# Fitting a minibinder to a Sel1 repeat protein from Morganella

A glycine sat in the middle of the site, leaving a shallow patch on a helix beside a tyrosine and a leucine. That helix belonged to the target, a Sel1 repeat family protein from Morganella, and the binder was an 89-residue minibinder. All structures were computed, and each change in binding reflects how a structure prediction model rated the interface, with nothing measured.

Target sequence, possibly a single domain: MADKYLAQKETEQAEYWYRKAAEQNNTYAQNALGKLLLLDDQSPDSLMQAKIWFEKAATQQYAPAQTNLGNVYLHLADLNDKKK

Starting binder: PSKLVKELASKPNVSDSDLKALLRELVNKAKEFAKSSDDSEDSLIEKELILKAVAVHVKGAKGADEENKKNIIKNVGKLIKKIESKLAQ

Computed backbone of the complex, before any changes:
Amino acid sequence: MADKYLAQKETEQAEYWYRKAAEQNNTYAQNALGKLLLLDDQSPDSLMQAKIWFEKAATQQYAPAQTNLGNVYLHLADLNDKKK
Amino acid sequence: PSKLVKELASKPNVSDSDLKALLRELVNKAKEFAKSSDDSEDSLIEKELILKAVAVHVKGAKGADEENKKNIIKNVGKLIKKIESKLAQ
């Protein structure tokens, strides 16, 4: 129980610092924040949040974010097909 | 699209050759969408998502002919705008 709680707190702290840097338009942090949002949650809401951050980095020509954004689009397409 | 998603999900570090193969398949699928007459909402949404994936993957591709990349991005962008117009109706 305590180890799971502490790991969750470390993840929340990493997200806080990545978000702070990502809001300052750092492409590495924007891409890292998107990846962190999808680490244990690939729900439609998490995919949409990650998409926003990947888009910010991808429009600045950060190639890893362009790849990750493409993968999010494909994942959303797959979820859309399964809903129907 | 589920096959493409499975390949990407199973390969967190995609090699350059695998990425080129994926891009080739995505471009071919985009060409199929240009000929498709299925304008159901679900079909249009799927087409738009895949076309957006093509555009961003092409932008990130290494070693590709830049003029060819610009042409692919331009043509895919036109298809995306057409789909968005149909979805707005």

The binder's helix 3 ran along the target from Q66 and T67, past that glycine, G70, and the nonpolar surface around Y73, to N80, D81 and K84. Each round made replacements in the parent, the best design up to that point.

## Round 1: A53E/G60E

A53E/G60E made the binder far less likely to bind, by the model. A53 had rested on the target's G70 and L74, and G60 had formed a backbone hydrogen bond to its Q66. The variant had no reliable placement. Either glutamate may have crowded a close approach.

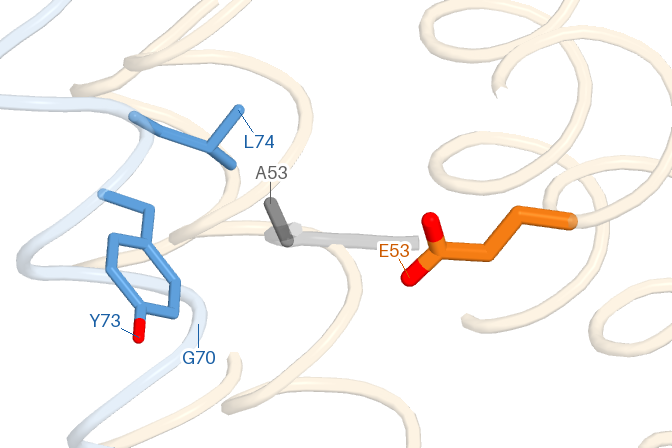
A53E overlaid on the parent's pose near target G70, Y73 and L74, with the old side chain gray, the new one orange and target residues blue. The close-ups each come from a single predicted structure, whose polar contacts are dashed; only those that persist from model to model count as bonds in the text.

## Round 2: H57W

With H57W, the predicted likelihood of binding stayed about level, and the parent was retained. Histidine had touched target T67 and G70 and hydrogen-bonded to target N71. Tryptophan covered all three plus L74, but bonded to the T67 backbone instead. Broader packing may have offset the lost bond.

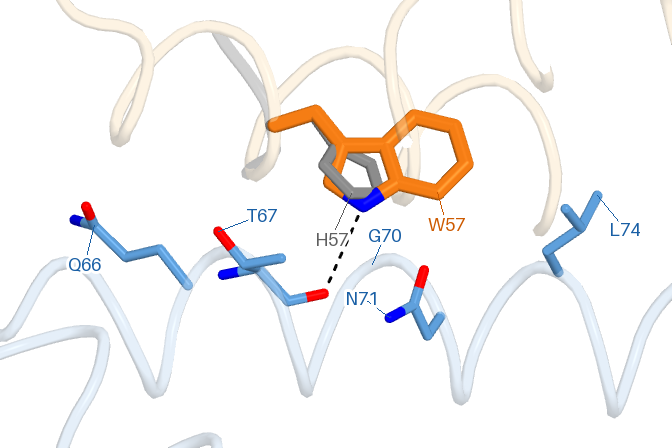
H57W beside target Q66, T67, G70, N71 and L74.

## Round 3: G60K

The model judged G60K less likely to bind. Glycine had brought the binder's backbone up to target Q66, whereas the lysine variant could not be placed with confidence. A long, charged side chain probably fitted this spot poorly.

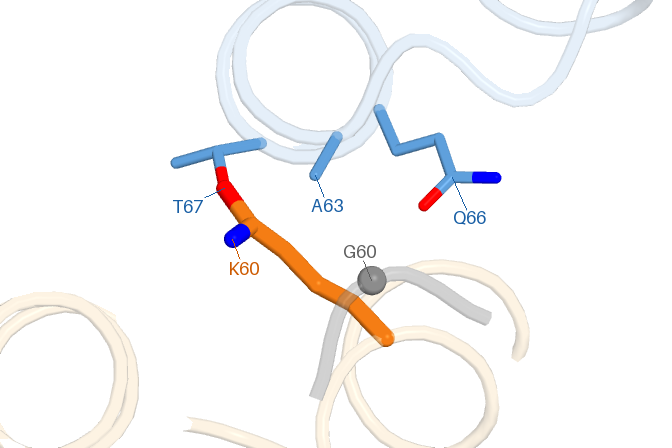
G60K near target A63, Q66 and T67.

## Round 4: L49V/A53N

L49V/A53N came out far less likely to bind, with no dependable pose from the model. Valine shortened the side chain that had lain against target L76 and A77, while asparagine put a larger, polar group over G70. Either could have been responsible.

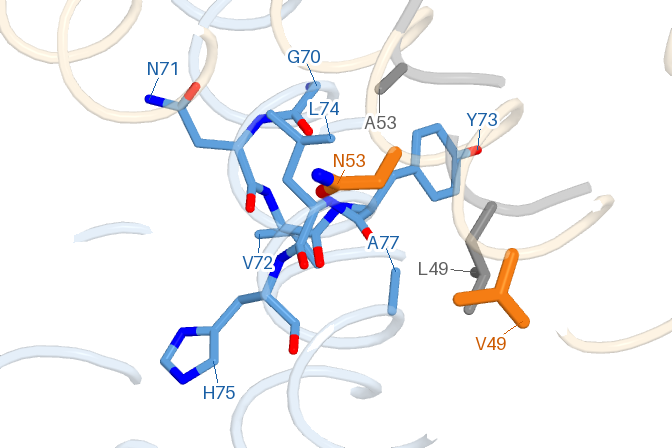
L49V/A53N superimposed on the parent's pose, with target G70, Y73, L74 and A77 among the residues drawn.

## Round 5: L4I/L49W

For L4I/L49W, predicted binding became far less likely. L4, in helix 1, had no lasting target contact, so suspicion fell on the bulky indole facing target L76 and A77. The complex was too uncertain to confirm this, and an effect of L4I on the fold remained possible.

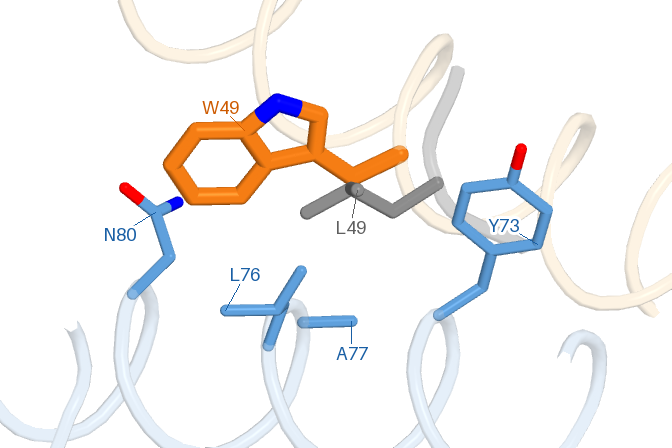
L49W overlaid on the parent's pose near target Y73, L76, A77 and N80.

## Round 6: G60D

G60D lowered the modelled likelihood of binding. The backbone bond to target Q66 gave way to an uncertain pose. Since both charges had now fared badly here, limited room or the cost of burying a charge seemed a better explanation than its sign.

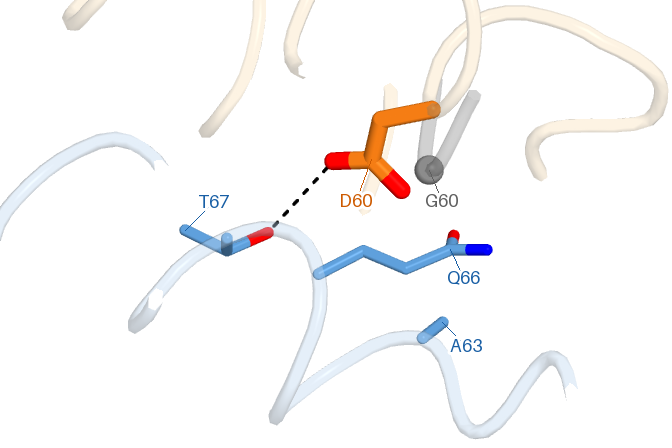
G60D near target A63, Q66 and T67.

## Round 7: E46A

By the model, E46A was far less likely to bind. E46 had sat near the like charge of target D81, so removing it might have seemed helpful, yet no convincing pose emerged. The starting contacts did not explain the loss.

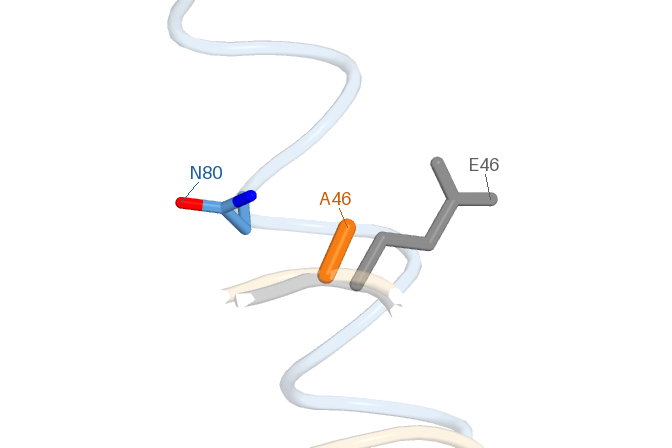
E46A superimposed on the parent's pose beside target N80.

## Round 8: V56G

V56G left the design far less likely to bind in the prediction. Valine had nestled against target L69 and Y73, and without it the binder found no settled position. Glycine offers no side chain for packing and also destabilizes helices, so both effects may have contributed.

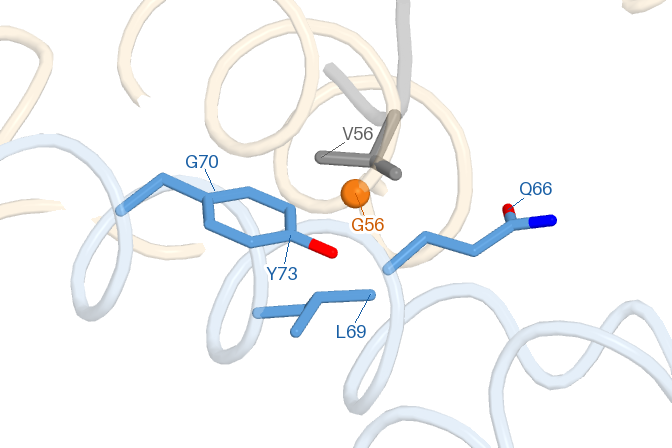
V56G overlaid on the parent's pose near target Q66, L69, G70 and Y73.

## Round 9: L4K/L49M

The model rated L4K/L49M far less likely to bind and could not place it reliably. Methionine is nonpolar, but may have matched target L76 and A77 less well than branched leucine had. The new lysine in helix 1 could also have been at fault.

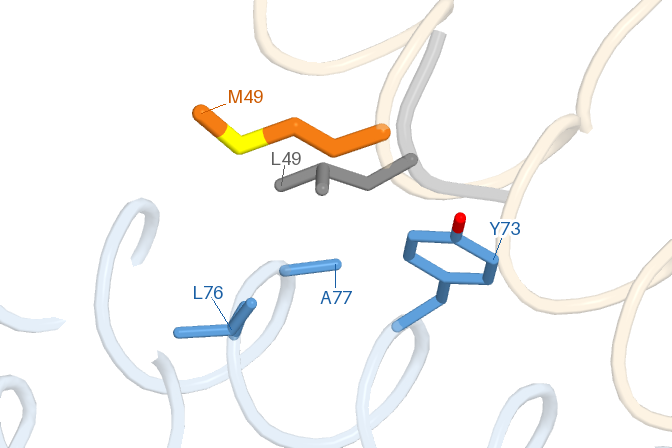
L49M superimposed on the parent's pose near target Y73, L76 and A77.

## Round 10: S43N/G60A

S43N/G60A was far more likely to bind, by the model, and became the parent. S43 had made no consistent contact, whereas N43 hydrogen-bonded to target K84. A60 kept the backbone bond to target Q66 and added packing against Q66 and T67, suggesting that a methyl group fitted where charged side chains had not.

The binder also shifted. Its E46 gained a salt bridge to target K84 and a contact with A77, and its N68, in helix 4, bonded to target T67. Binder V5 and A53 left target L74. Neither replacement was tested alone, so the credit belonged to the pair.

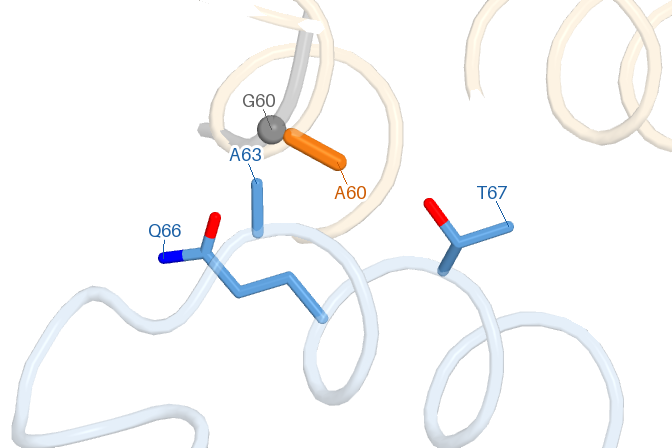
G60A near target A63, Q66 and T67.

## Round 11: A53H/K78F

With A53H/K78F, binding was predicted to be far less likely. In the new parent, A53 lay on target G70 and Y73, and K78 touched target L74. The variant had no trustworthy pose. Every enlargement of A53 had accompanied a large loss, hinting at a tight space, though always alongside another replacement.

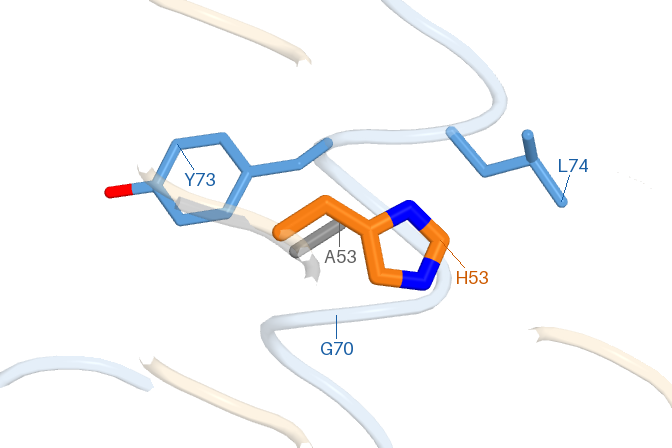
A53H near target G70, Y73 and L74.

## Round 12: N68S/I72L

N68S/I72L proved less likely to bind in the model. N68 had hydrogen-bonded to target T67 and I72 had grazed it, but neither new residue held a contact. The binder moved, regaining some starting contacts while A60 left target T67. Looser support from helix 4 was a plausible cause.

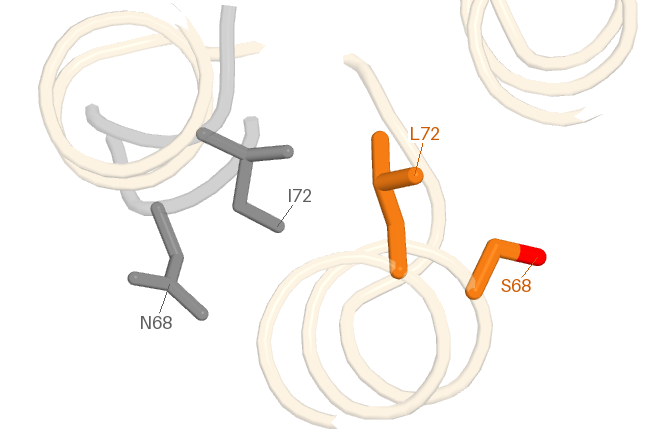
N68S/I72L with the parent overlaid on the new pose and no target residue near enough to draw.

## Round 13: K86Y

K86Y reduced the predicted likelihood of binding. The helix 4 lysine had formed a salt bridge with target D81, despite lying near target K84, while tyrosine engaged nothing consistently. The attraction had apparently outweighed the repulsion.

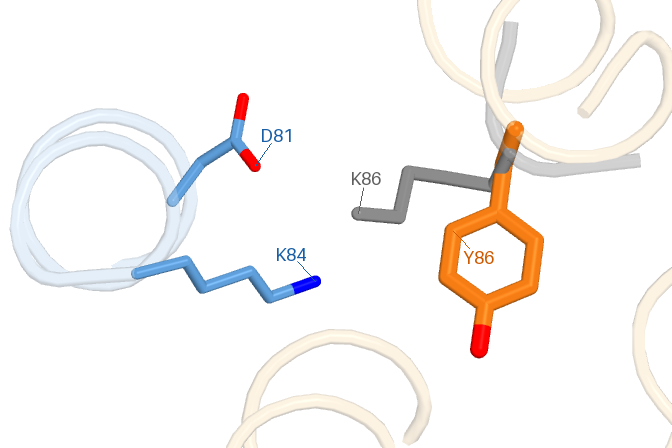
K86Y near target D81 and K84.

## Round 14: D42S

The model found D42S about as likely to bind as the parent, which stayed. Serine preserved the backbone hydrogen bond to target N80 and added another bond to it, while binder A60 lost touch with target T67. The negative charge at this position seemed dispensable.

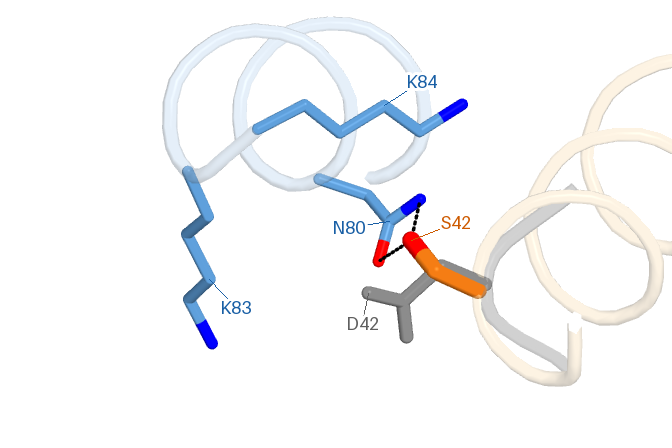
D42S near target N80, K83 and K84.

## Round 15: H57W

This time H57W made binding more likely, by the model, and was carried forward. In the shifted parent, histidine touched target T67 and G70 but had no bond to target N71. Tryptophan hydrogen-bonded to both N71 and the T67 backbone, and spread over G70 and L74. The binder's own N71 also reached target T67 and N71.

Unlike in round 2, there was no histidine bond to give up, which may explain why the same replacement now paid off.

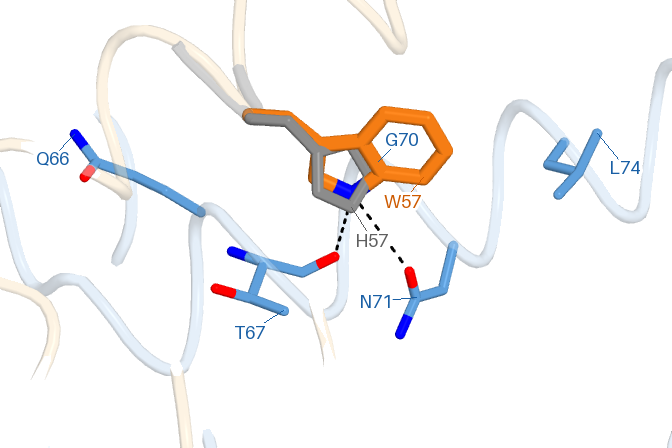
H57W beside target Q66, T67, G70, N71 and L74.

## Round 16: V56E/N68D

V56E/N68D left the modelled chance of binding essentially unchanged and was not kept. E56 still lay against target L69 and Y73 and also reached G70, so its methylene groups perhaps supplied packing that glycine could not. D68 traded the hydrogen bond to target T67 for contact with P64. Opposing effects could have cancelled.

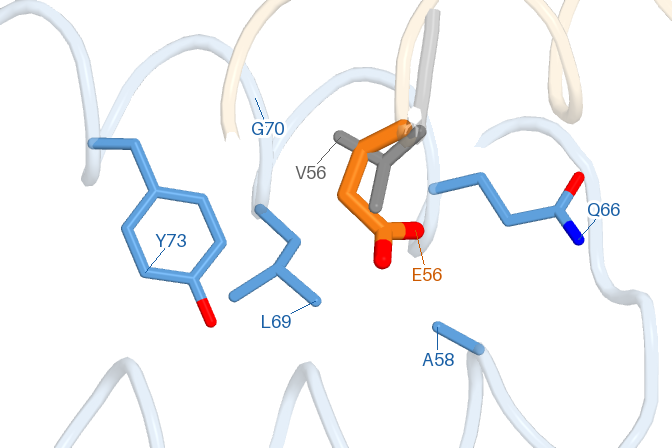
V56E near target Q66, L69, G70 and Y73.

## Round 17: E46D

E46D was predicted to be no more or less likely to bind, so the parent stood. The shorter acid remained near target D81 and exchanged its salt bridge to K84 for a hydrogen bond to N80. Binder N43 also lost target K84, while I45 gained N80. Set beside E46A, this suggested that an acidic or polar group mattered more than one particular partner.

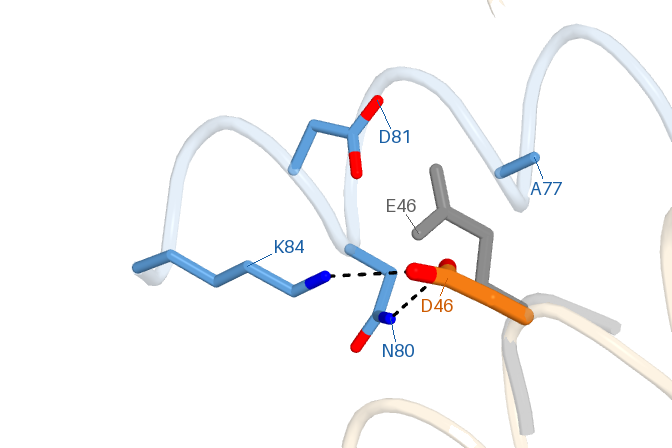
E46D near target A77, N80, D81 and K84.

## Round 18: E46D/L49E

The model made E46D/L49E far less likely to bind. D46 behaved as it had alone, which pointed to L49E as the cause. Glutamate still touched target L76 and A77 and even bonded to the A77 backbone, but stripping water from a charge on this nonpolar patch probably cost more than the bond returned.

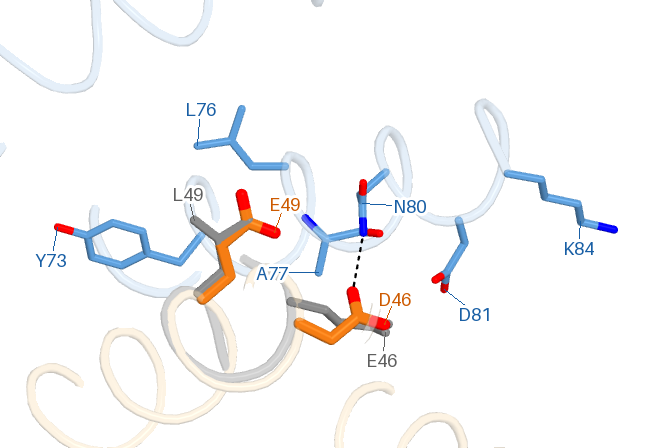
E46D/L49E near target Y73, L76, A77, N80, D81 and K84.

## The design carrying S43N/G60A/H57W

The best design came from round 15 and, by the model, was far more likely to bind than the start, with a confidently predicted interface.

Its sequence: PSKLVKELASKPNVSDSDLKALLRELVNKAKEFAKSSDDSEDNLIEKELILKAVAVWVKAAKGADEENKKNIIKNVGKLIKKIESKLAQ

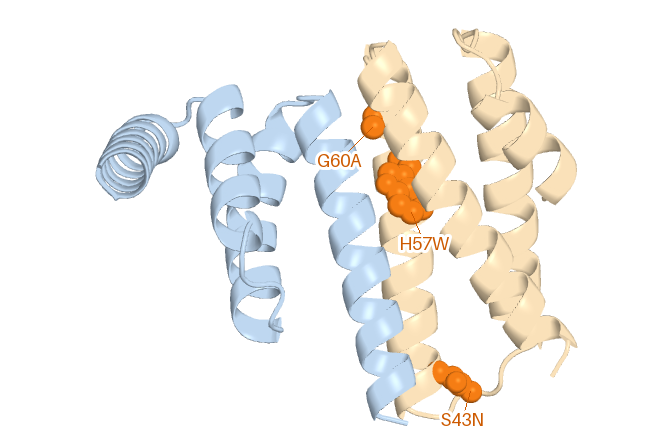
The whole complex, with the target pale blue, the binder pale orange and side chains that differ from the start as orange spheres.

## What this target wants

The predictions favored a helix with nonpolar side chains at its center: binder L49 on target L76 and A77, small A53 over G70, and a side chain at 56 able to pack against L69 and Y73. At the target's Q66 end, they favored alanine at binder position 60, introduced together with N43, and in that setting tryptophan at 57.

The opposite end called for polar partners: an acid at binder position 46, near target N80 and K84, and lysine at 86 for target D81. Binder K82 also paired with target D78 and D81, though it was never varied.

The predictions disfavored charge at binder positions 49 and 60, alanine at 46, glycine at 56 and tyrosine at 86. Enlarging A53 or reshaping L49 also looked risky, although that evidence came from paired replacements.